# Minibinder mutations against a DUF1840 domain-containing protein

The target is a DUF1840 domain-containing protein from Thiotrichaceae.

Target sequence: MMIRFESKTGSTVTMFEKDAEAMLRMMDQSGVIPSAIRGEDIGSALTSLQSHLGTESAAVTEDGSNGEEDDAVDLPTRAYPLIQLLESAAANNESVMWDYNHSPL

Starting binder sequence: NELKKLKKKRKIRKAYEANWLYNVKQAIKYLKKKGKLSKEKREKVVEQLRKEMIEELEKALAKV

Here is the predicted structure of the unmutated complex.
């Protein structure tokens, strides 16, 4: 299943549930879907995400396991659209929500 | 300056396009595993995900 992150202004990021759960874990969120984060809490979530991306980058080069796809995209690149959405929402003190998205499948 | 803006826009495009391609490949694998993959379904998924990516890419580029 795909997960859709959405800001109050309507910016969206979609990814598969496995990827969304990894992002939420790196943001120190509960991993509950659907859920939301308040605008004032996004700054801390972004800091946690960026910190984990630095650590996960080093670990991923040594792991070489389930994340192996022919055209694998590194984790910071996978996170980039979500980071843009979160940064914008934080700057505007807007909440961000995430929920299941069945539409394309 | 203008050169820095162009480099940033190029980096942004690459990131969104890489994410779109990755999502498409994962969606095709999912549909194939579920026995739902057809030429028509693949084309719909590719185009729908592309439209969504382009909308968000344009927003990101506008901020540069």
């Amino acid at each position: 299943m795909m997960i859709r992150f959405e800001s109050k202004t309507g910016s969206t990021v979609t990814m598969f549930e496995k990827d969304a759960e990894a992002m939420l874990r790196m943001m120190d969120q509960s991993g509950v879907i659907p859920s939301a984060i308040r605008g004032e809490d996004i700054g801390s979530a972004l800091t946690s995400l960026q910190s984990h991306l630095g650590t996960e980058s080093a670990a991923v080069t040594e792991d070489g396991s389930n994340g192996e796809e022919d055209d694998a995209v590194d984790l910071p690149t996978r996170a980039y659209p979500l980071i843009q959405l979160l940064e914008s929402a934080a700057a505007n003190n807007e909440s961000v929500m995430w929920d299941y998205n069945h539409s394309p499948l | 300056n203008e050169l820095k803006k162009l480099k940033k826009k190029r980096k942004i495009r690459k990131a969104y396009e890489a994410n779109w391609l990755y999502n498409v490949k994962q969606a095709i694998k999912y549909l194939k595993k579920k026995g739902k993959l057809s030429k028509e379904k693949r084309e719909k998924v590719v185009e729908q995900l592309r439209k969504e990516m382009i909308e968000e890419l344009e927003k990101a580029l506008a901020k540069v």

All structures are computed models, and the binding outcomes drawn from them are predictions, not measurements.

## The target's Tyr80 patch and strand edge

In trial 1, the I12V+L49V+K59M variant is predicted to be a far worse binder than the starting design, which remains the working design. The shorter valines leave binder position 12 only grazing target Tyr80 and position 49 out of reach of target Met2. Binder Met59 rests against target Gly10 and Ser11 but cannot make the lysine's hydrogen bond to the Gly10 backbone. These losses may outweigh new hydrogen bonds elsewhere.

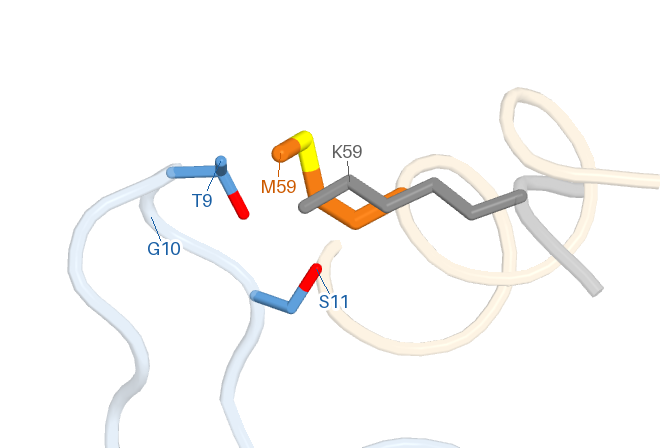
K59M beside target Thr9, Gly10 and Ser11, with the old side chain in gray, the new one in orange and target residues in blue. Only one of the repeated predictions is pictured each time, with dashes for its possible hydrogen bonds; some don't hold up in repeat predictions, and the text doesn't count them.

For A15I+Q26H+E56N, in trial 2, the model expects binding to rise, and all three mutations enter the working design. On binder helix 1, Ile15 offers target Tyr80 a larger nonpolar side chain, and His26 lies against target Phe16 as glutamine did. On helix 2, Asn56 gives up packing on target Ser11 and Thr12 but keeps the hydrogen bond to the Thr12 backbone. Binder Glu52 now packs and hydrogen-bonds with Thr12, so the shorter neighbor may make room for it, although no mutation is tested alone.

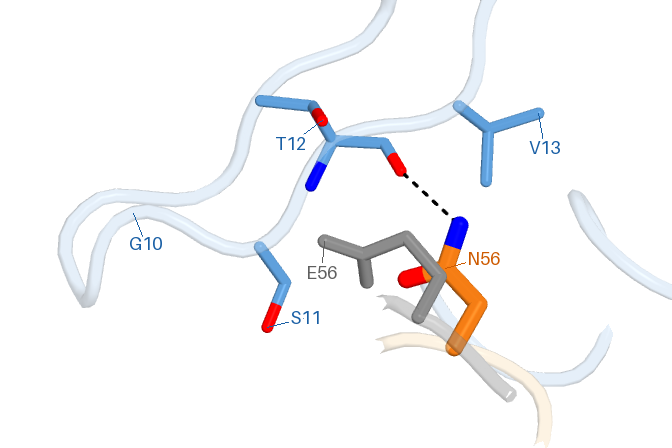
E56N beside target Gly10, Ser11, Thr12 and Val13.

Modeling of trial 3 indicates that I12Y+Y30F+E52D greatly weakens the interface, so the set is dropped. Binder Glu52 lies along target strand residues Thr12 to Thr14, hydrogen-bonding to both threonines and to the Thr14 backbone. Aspartate has the same charge but is one carbon shorter and loses these contacts. Binder Phe30 gives up the tyrosine's packing on target Phe16 and Leu105, while Tyr12 still meets target Tyr80.

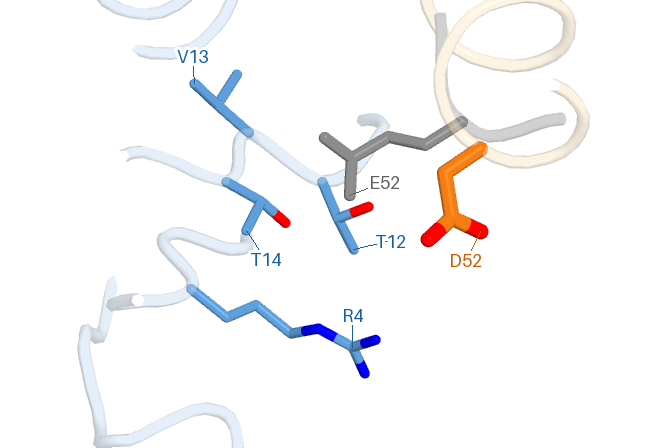
E52D with target Arg4, Thr12, Val13 and Thr14.

Owing to Y22E+Q48G+K59H, the predicted complex weakens in trial 4, and the working design stands. Binder Glu22 keeps the tyrosine's packing on target Val73 and Arg78 but loses its hydrogen bond to target Asp19, a carboxylate likely to repel glutamate. Binder His59 lacks the lysine's hydrogen bond to target Ser11. Gly48 removes only a marginal contact, though glycine generally destabilizes a helix.

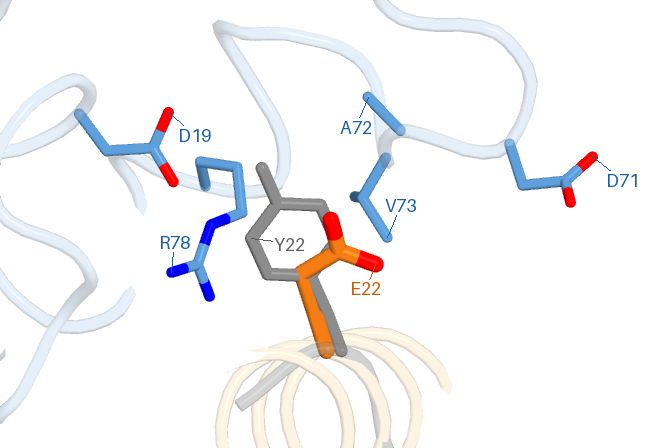
Y22E with target Asp19, Asp71, Ala72, Val73 and Arg78.

When A27N+L49I+N56Q is modeled in trial 5, the complex is strongly destabilized, and the mutations are discarded. Locally, little changes: binder position 27 stays marginal, position 49 loses a faint contact, and Gln56 keeps the bond to the target Thr12 backbone while adding packing on Val13. The cost may be indirect, since binder Asn19 loses its hydrogen bond to target Arg78, and binder Asn23 lets go of target Met2 and the Thr14 backbone.

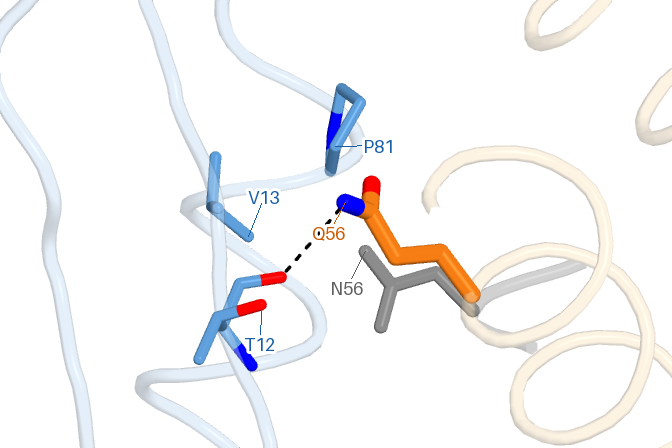
N56Q with target Thr12, Val13 and Pro81.

## Around target Phe16 and the C-terminal Leu105

With A18L+Y30F+L31A in place, the trial 6 binder is expected to bind less well than the working design and is set aside. Binder Phe30 again loses the packing that tyrosine makes on target Phe16 and Leu105, suggesting that the hydroxyl helps position the ring. Binder Ala31 still touches Leu105, though with less nonpolar surface, and the larger Leu18 only brushes target Val73.

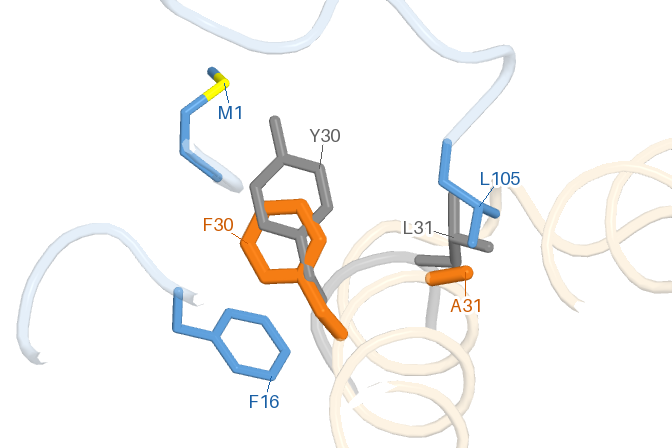
Y30F and L31A near target Met1, Phe16 and Leu105.

The Y16Q+A27L+V45F variant of trial 7 is a far poorer predicted binder than the working design and is not kept. Binder Gln16 trades aromatic packing on target Tyr80 and Pro81 for a hydrogen bond to target Gln84. Binder Phe45 meets target Met2 and Asn101 instead of Pro104, while Leu27 gains no firm contact. Binder Tyr30 and Leu31 both lose target Leu105, so the added bulk may disturb the seating of the target's tail.

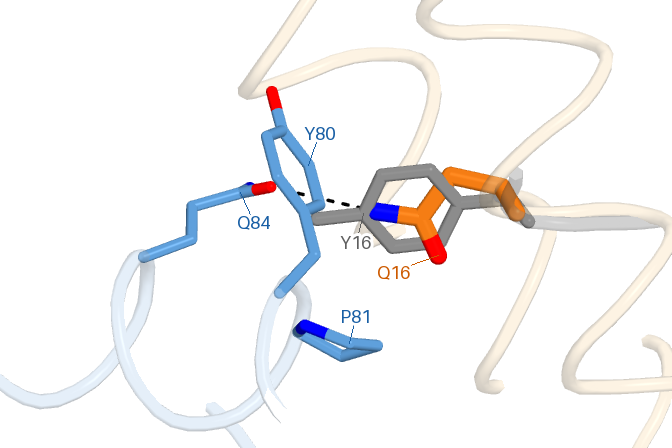
Y16Q beside target Tyr80, Pro81 and Gln84.

For K25R+A27R+K59Y, in trial 8, the model expects binding to fall sharply, leaving the working design unchanged. Binder Arg25 preserves the salt bridge to target Asp71, and Tyr59 exchanges a hydrogen bond to target Ser11 for one to Ser88. Binder Arg27 bonds to the target Leu105 backbone, but binder Tyr30 and Leu31 again lose that leucine, and Glu52 stops packing on target Thr12. The new polar contacts apparently do not repay the lost packing.

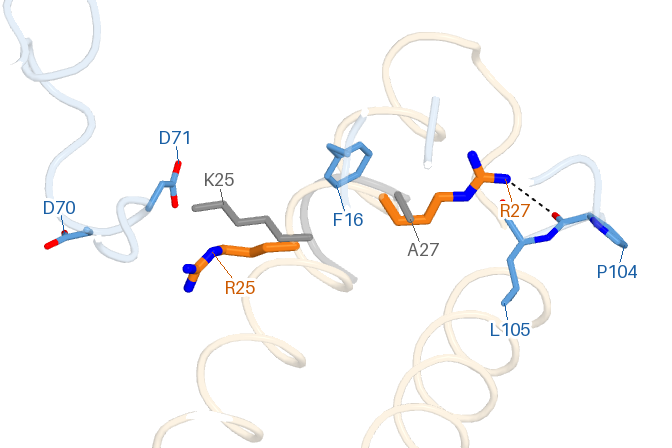
A27R and K25R with target Phe16, Asp70, Asp71, Pro104 and Leu105.

According to the model, K41P+V45I+K63I weakens the interface in trial 9, and it is dropped. Binder Lys41 both packs on target Leu105 and hydrogen-bonds to its backbone, whereas proline does neither and may distort helix 2. Binder Ile45 packs on Leu105 where valine met Pro104. Farther along the helix, nonpolar Ile63 cannot keep the lysine's hydrogen bond to target Gln84.

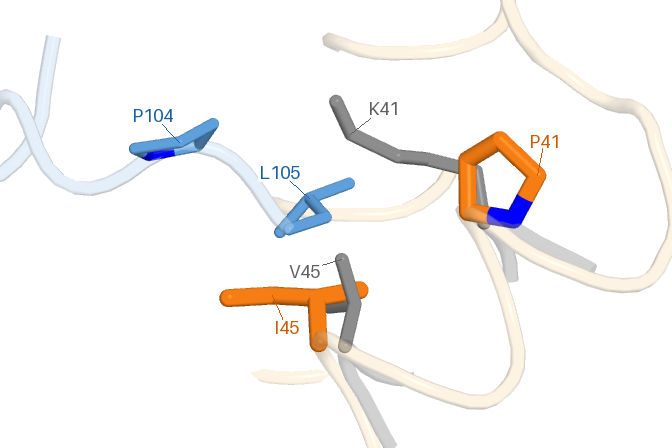
V45I and K41P beside target Pro104 and Leu105.

## The target's polar surface around Asp71, Arg78 and Thr14

As a result of K25Q+K41L+E52D, the computed complex weakens in trial 10, so the working design is retained. Neutral binder Gln25 loses the salt bridge to target Asp71, and Leu41 loses the lysine's hold on target Leu105. Binder Asp52 again falls short, only skimming target Thr12 and Thr14. Each mutation removes a polar contact, and their shares of the loss cannot be separated.

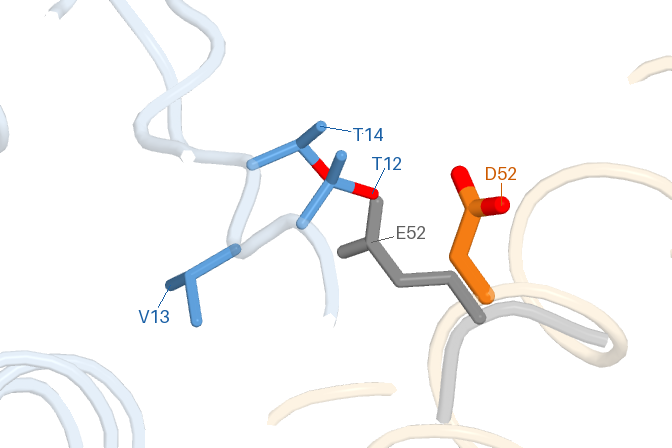
E52D beside target Thr12, Val13 and Thr14.

When I15E+N19Q+H26Q is modeled in trial 11, the complex is destabilized, and the set is not adopted. The binder docks differently. Its Asn19 had hydrogen-bonded to target Arg78 and the Thr77 backbone, whereas Gln19 lies on target Met2, Thr14 and Phe16. Binder position 15 leaves target Tyr80, and position 26 moves from Phe16 to Pro81. A charge facing Tyr80 may disfavor the original arrangement, but the new contacts reflect movement of the whole binder.

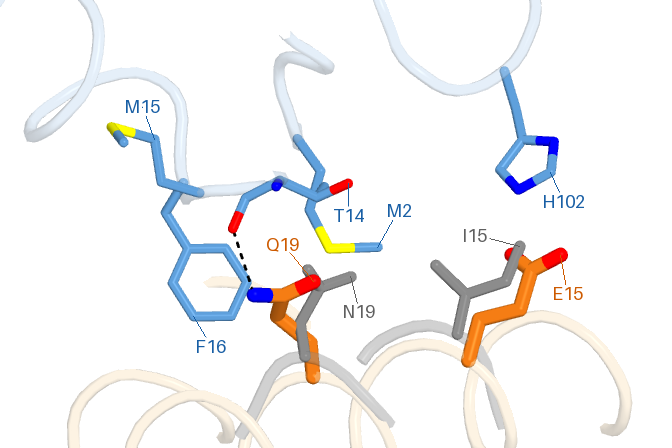
N19Q and I15E with target Met2, Thr14, Met15, Phe16 and His102, the old binder laid onto the new pose.

With Y22R+E40A+E58A in place, the trial 12 binder is expected to bind better and becomes the working design. Binder Arg22 replaces the tyrosine's hydrogen bond to target Asp19 with salt bridges to Asp19 and Asp71. These plausibly outweigh its closeness to positively charged target Arg78, and the loss of hydrogen bonds from binder Asn19 and Asn23 to that arginine. Binder positions 40 and 58 make no lasting target contact before or after, but alanine favors helices and removes negative charge, so they may also contribute.

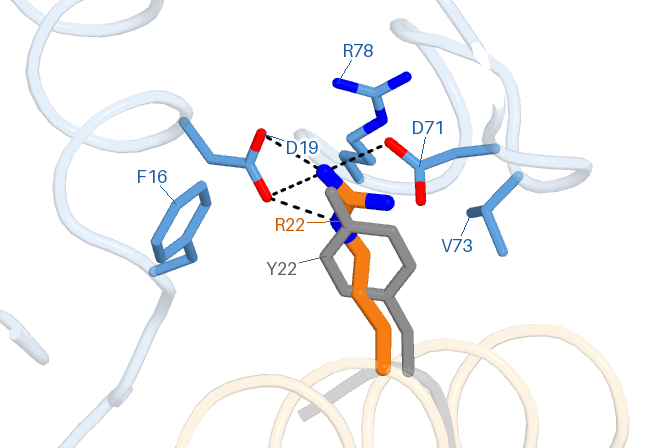
Y22R with target Phe16, Asp19, Asp71, Val73 and Arg78.

Against this target, the I12V+K36Y+E52Q variant of trial 13 is predicted to bind worse than the working design and is discarded. Binder Val12 still packs on target Tyr80, and loop position 36 stays clear of the target. Binder Gln52 keeps the hydrogen bonds to target Thr14 but loses the one to Thr12, along with packing on Val13 and Thr14. This suggests that the carboxylate matters as well as the length.

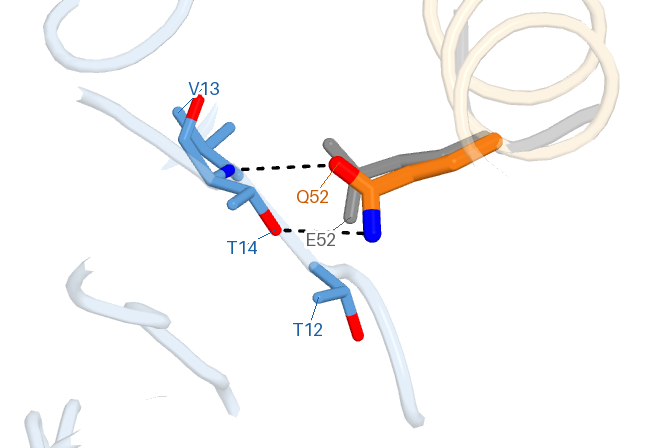
E52Q beside target Thr12, Val13 and Thr14.

For R22T+K25L+K63F, in trial 14, the model expects a steep fall in binding, and the working design stands. Binder Thr22 and Leu25 cannot form the salt bridges that their predecessors made with the target's Asp19 and Asp71 patch. Binder Phe63 loses the hydrogen bond to target Gln84. The binder also shifts on the target, consistent with these basic side chains helping to hold it in register.

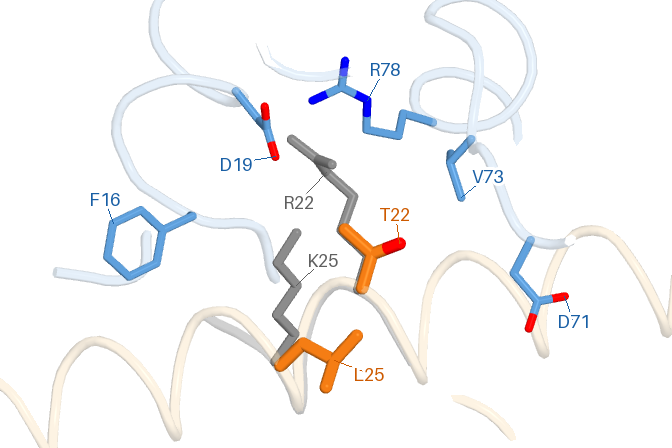
R22T and K25L with target Phe16, Asp19, Asp71, Val73 and Arg78.

## The target's Met2 and Thr14 face

Modeling of trial 15 indicates that N23H+Y30D+E52M severely weakens the interface, so it is not carried forward. Binder His23 packs on target Met2 and Phe16 but lacks the asparagine's hydrogen bond to the Thr14 backbone. Binder Met52 cannot replace the glutamate's bonds to the same strand, leaving both positions without their polar links. Small, charged Asp30 also abandons the tyrosine's packing on target Met1 and Leu105.

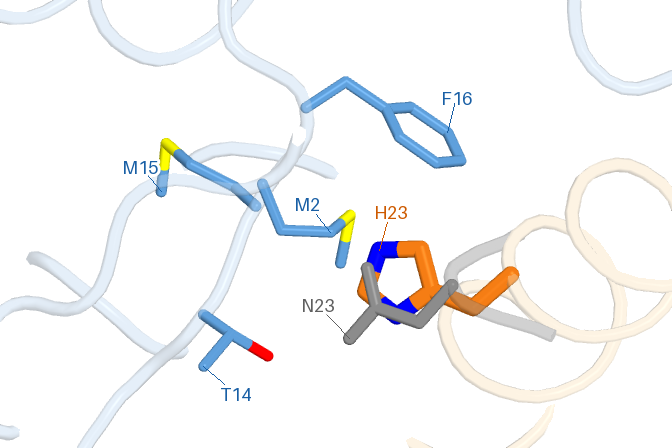
N23H beside target Met2, Thr14, Met15 and Phe16.

Owing to I12M+N23T+L49E, the predicted complex weakens greatly in trial 16, and the working design is kept. Binder Met12 still meets target Tyr80. Binder Thr23 retains target Met2 but, like histidine, misses the Thr14 backbone. Binder Glu49 loses the leucine's packing on Thr14, as does the unchanged Glu52, perhaps because acids one helical turn apart repel each other.

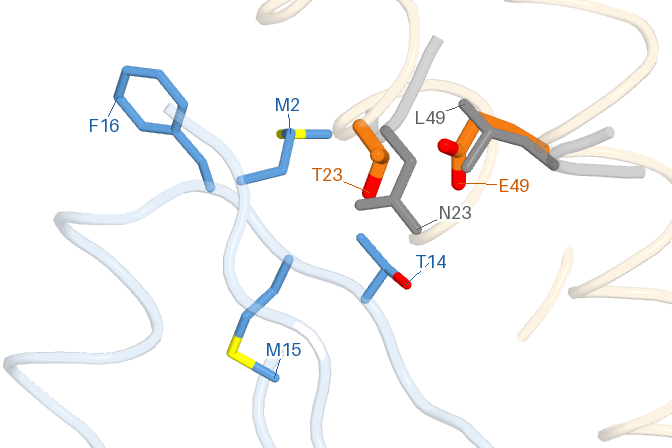
N23T and L49E with target Met2, Thr14, Met15 and Phe16.

When H26W+V45I+E52M is modeled in trial 17, the complex is strongly destabilized, and the mutations are dropped. Binder Trp26 keeps target Phe16 and adds Asp70, but Ile45 has only a glancing contact with target Leu105, on which valine packed. Binder Met52 again forfeits the hydrogen bonds to target Thr12 and Thr14, a likely contributor to the loss.

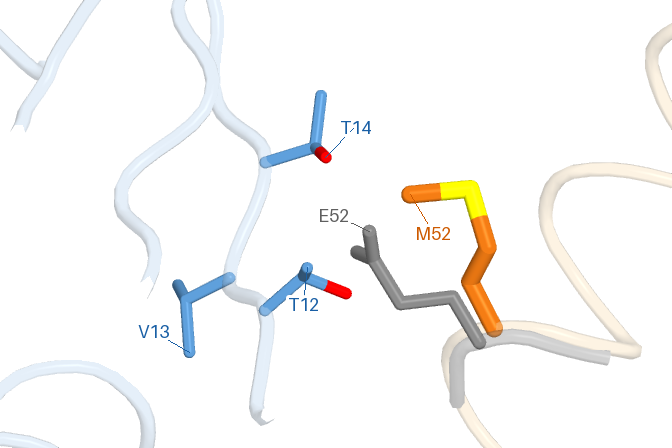
E52M beside target Thr12, Val13 and Thr14.

## The resulting interface

The best design overall comes from trial 12 and carries A15I+Y22R+Q26H+E40A+E56N+E58A. It is predicted to bind far better than the starting design, with a confidently modeled interface.

Final binder sequence: NELKKLKKKRKIRKIYEANWLRNVKHAIKYLKKKGKLSKAKREKVVEQLRKEMIENLAKALAKV

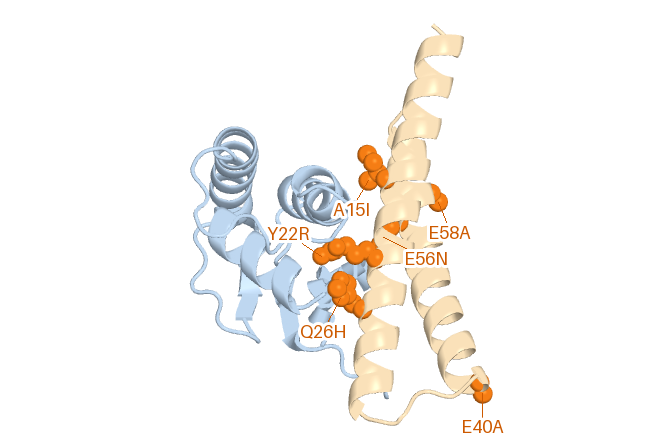
The whole final complex, with the target in pale blue, the binder in pale orange and side chains that differ from the start as orange spheres.

Because mutations always come in groups, preferences at single positions are inferences. Along the target's Ser11 to Thr14 strand, the predictions favor polar side chains of suitable reach: binder Glu52, Asn23 and Asn56, with Lys59 bonding to Ser11 and nonpolar Leu49 packing on Thr14. Every variant replacing Glu52 with aspartate, glutamine or methionine fares worse.

The predictions also favor positive charge at binder position 22, facing target Asp19 and Asp71, and at position 25, facing Asp71. The target's Tyr80 and Pro81 patch suits nonpolar or aromatic residues, here binder Ile12, Ile15 and Tyr16. Nearby, binder Asn19 bonds to the target Thr77 backbone and Lys63 to Gln84. Binder His26 covers target Phe16, while Tyr30, Leu31, Lys41 and Val45 hold target Leu105.

The predictions argue against acids at binder positions 15, 22, 30 and 49, larger residues at 27 and 45, and phenylalanine at 30. They likewise disfavor giving up hydrogen bonds to the target strand, or packing on Leu105, in exchange for new contacts elsewhere.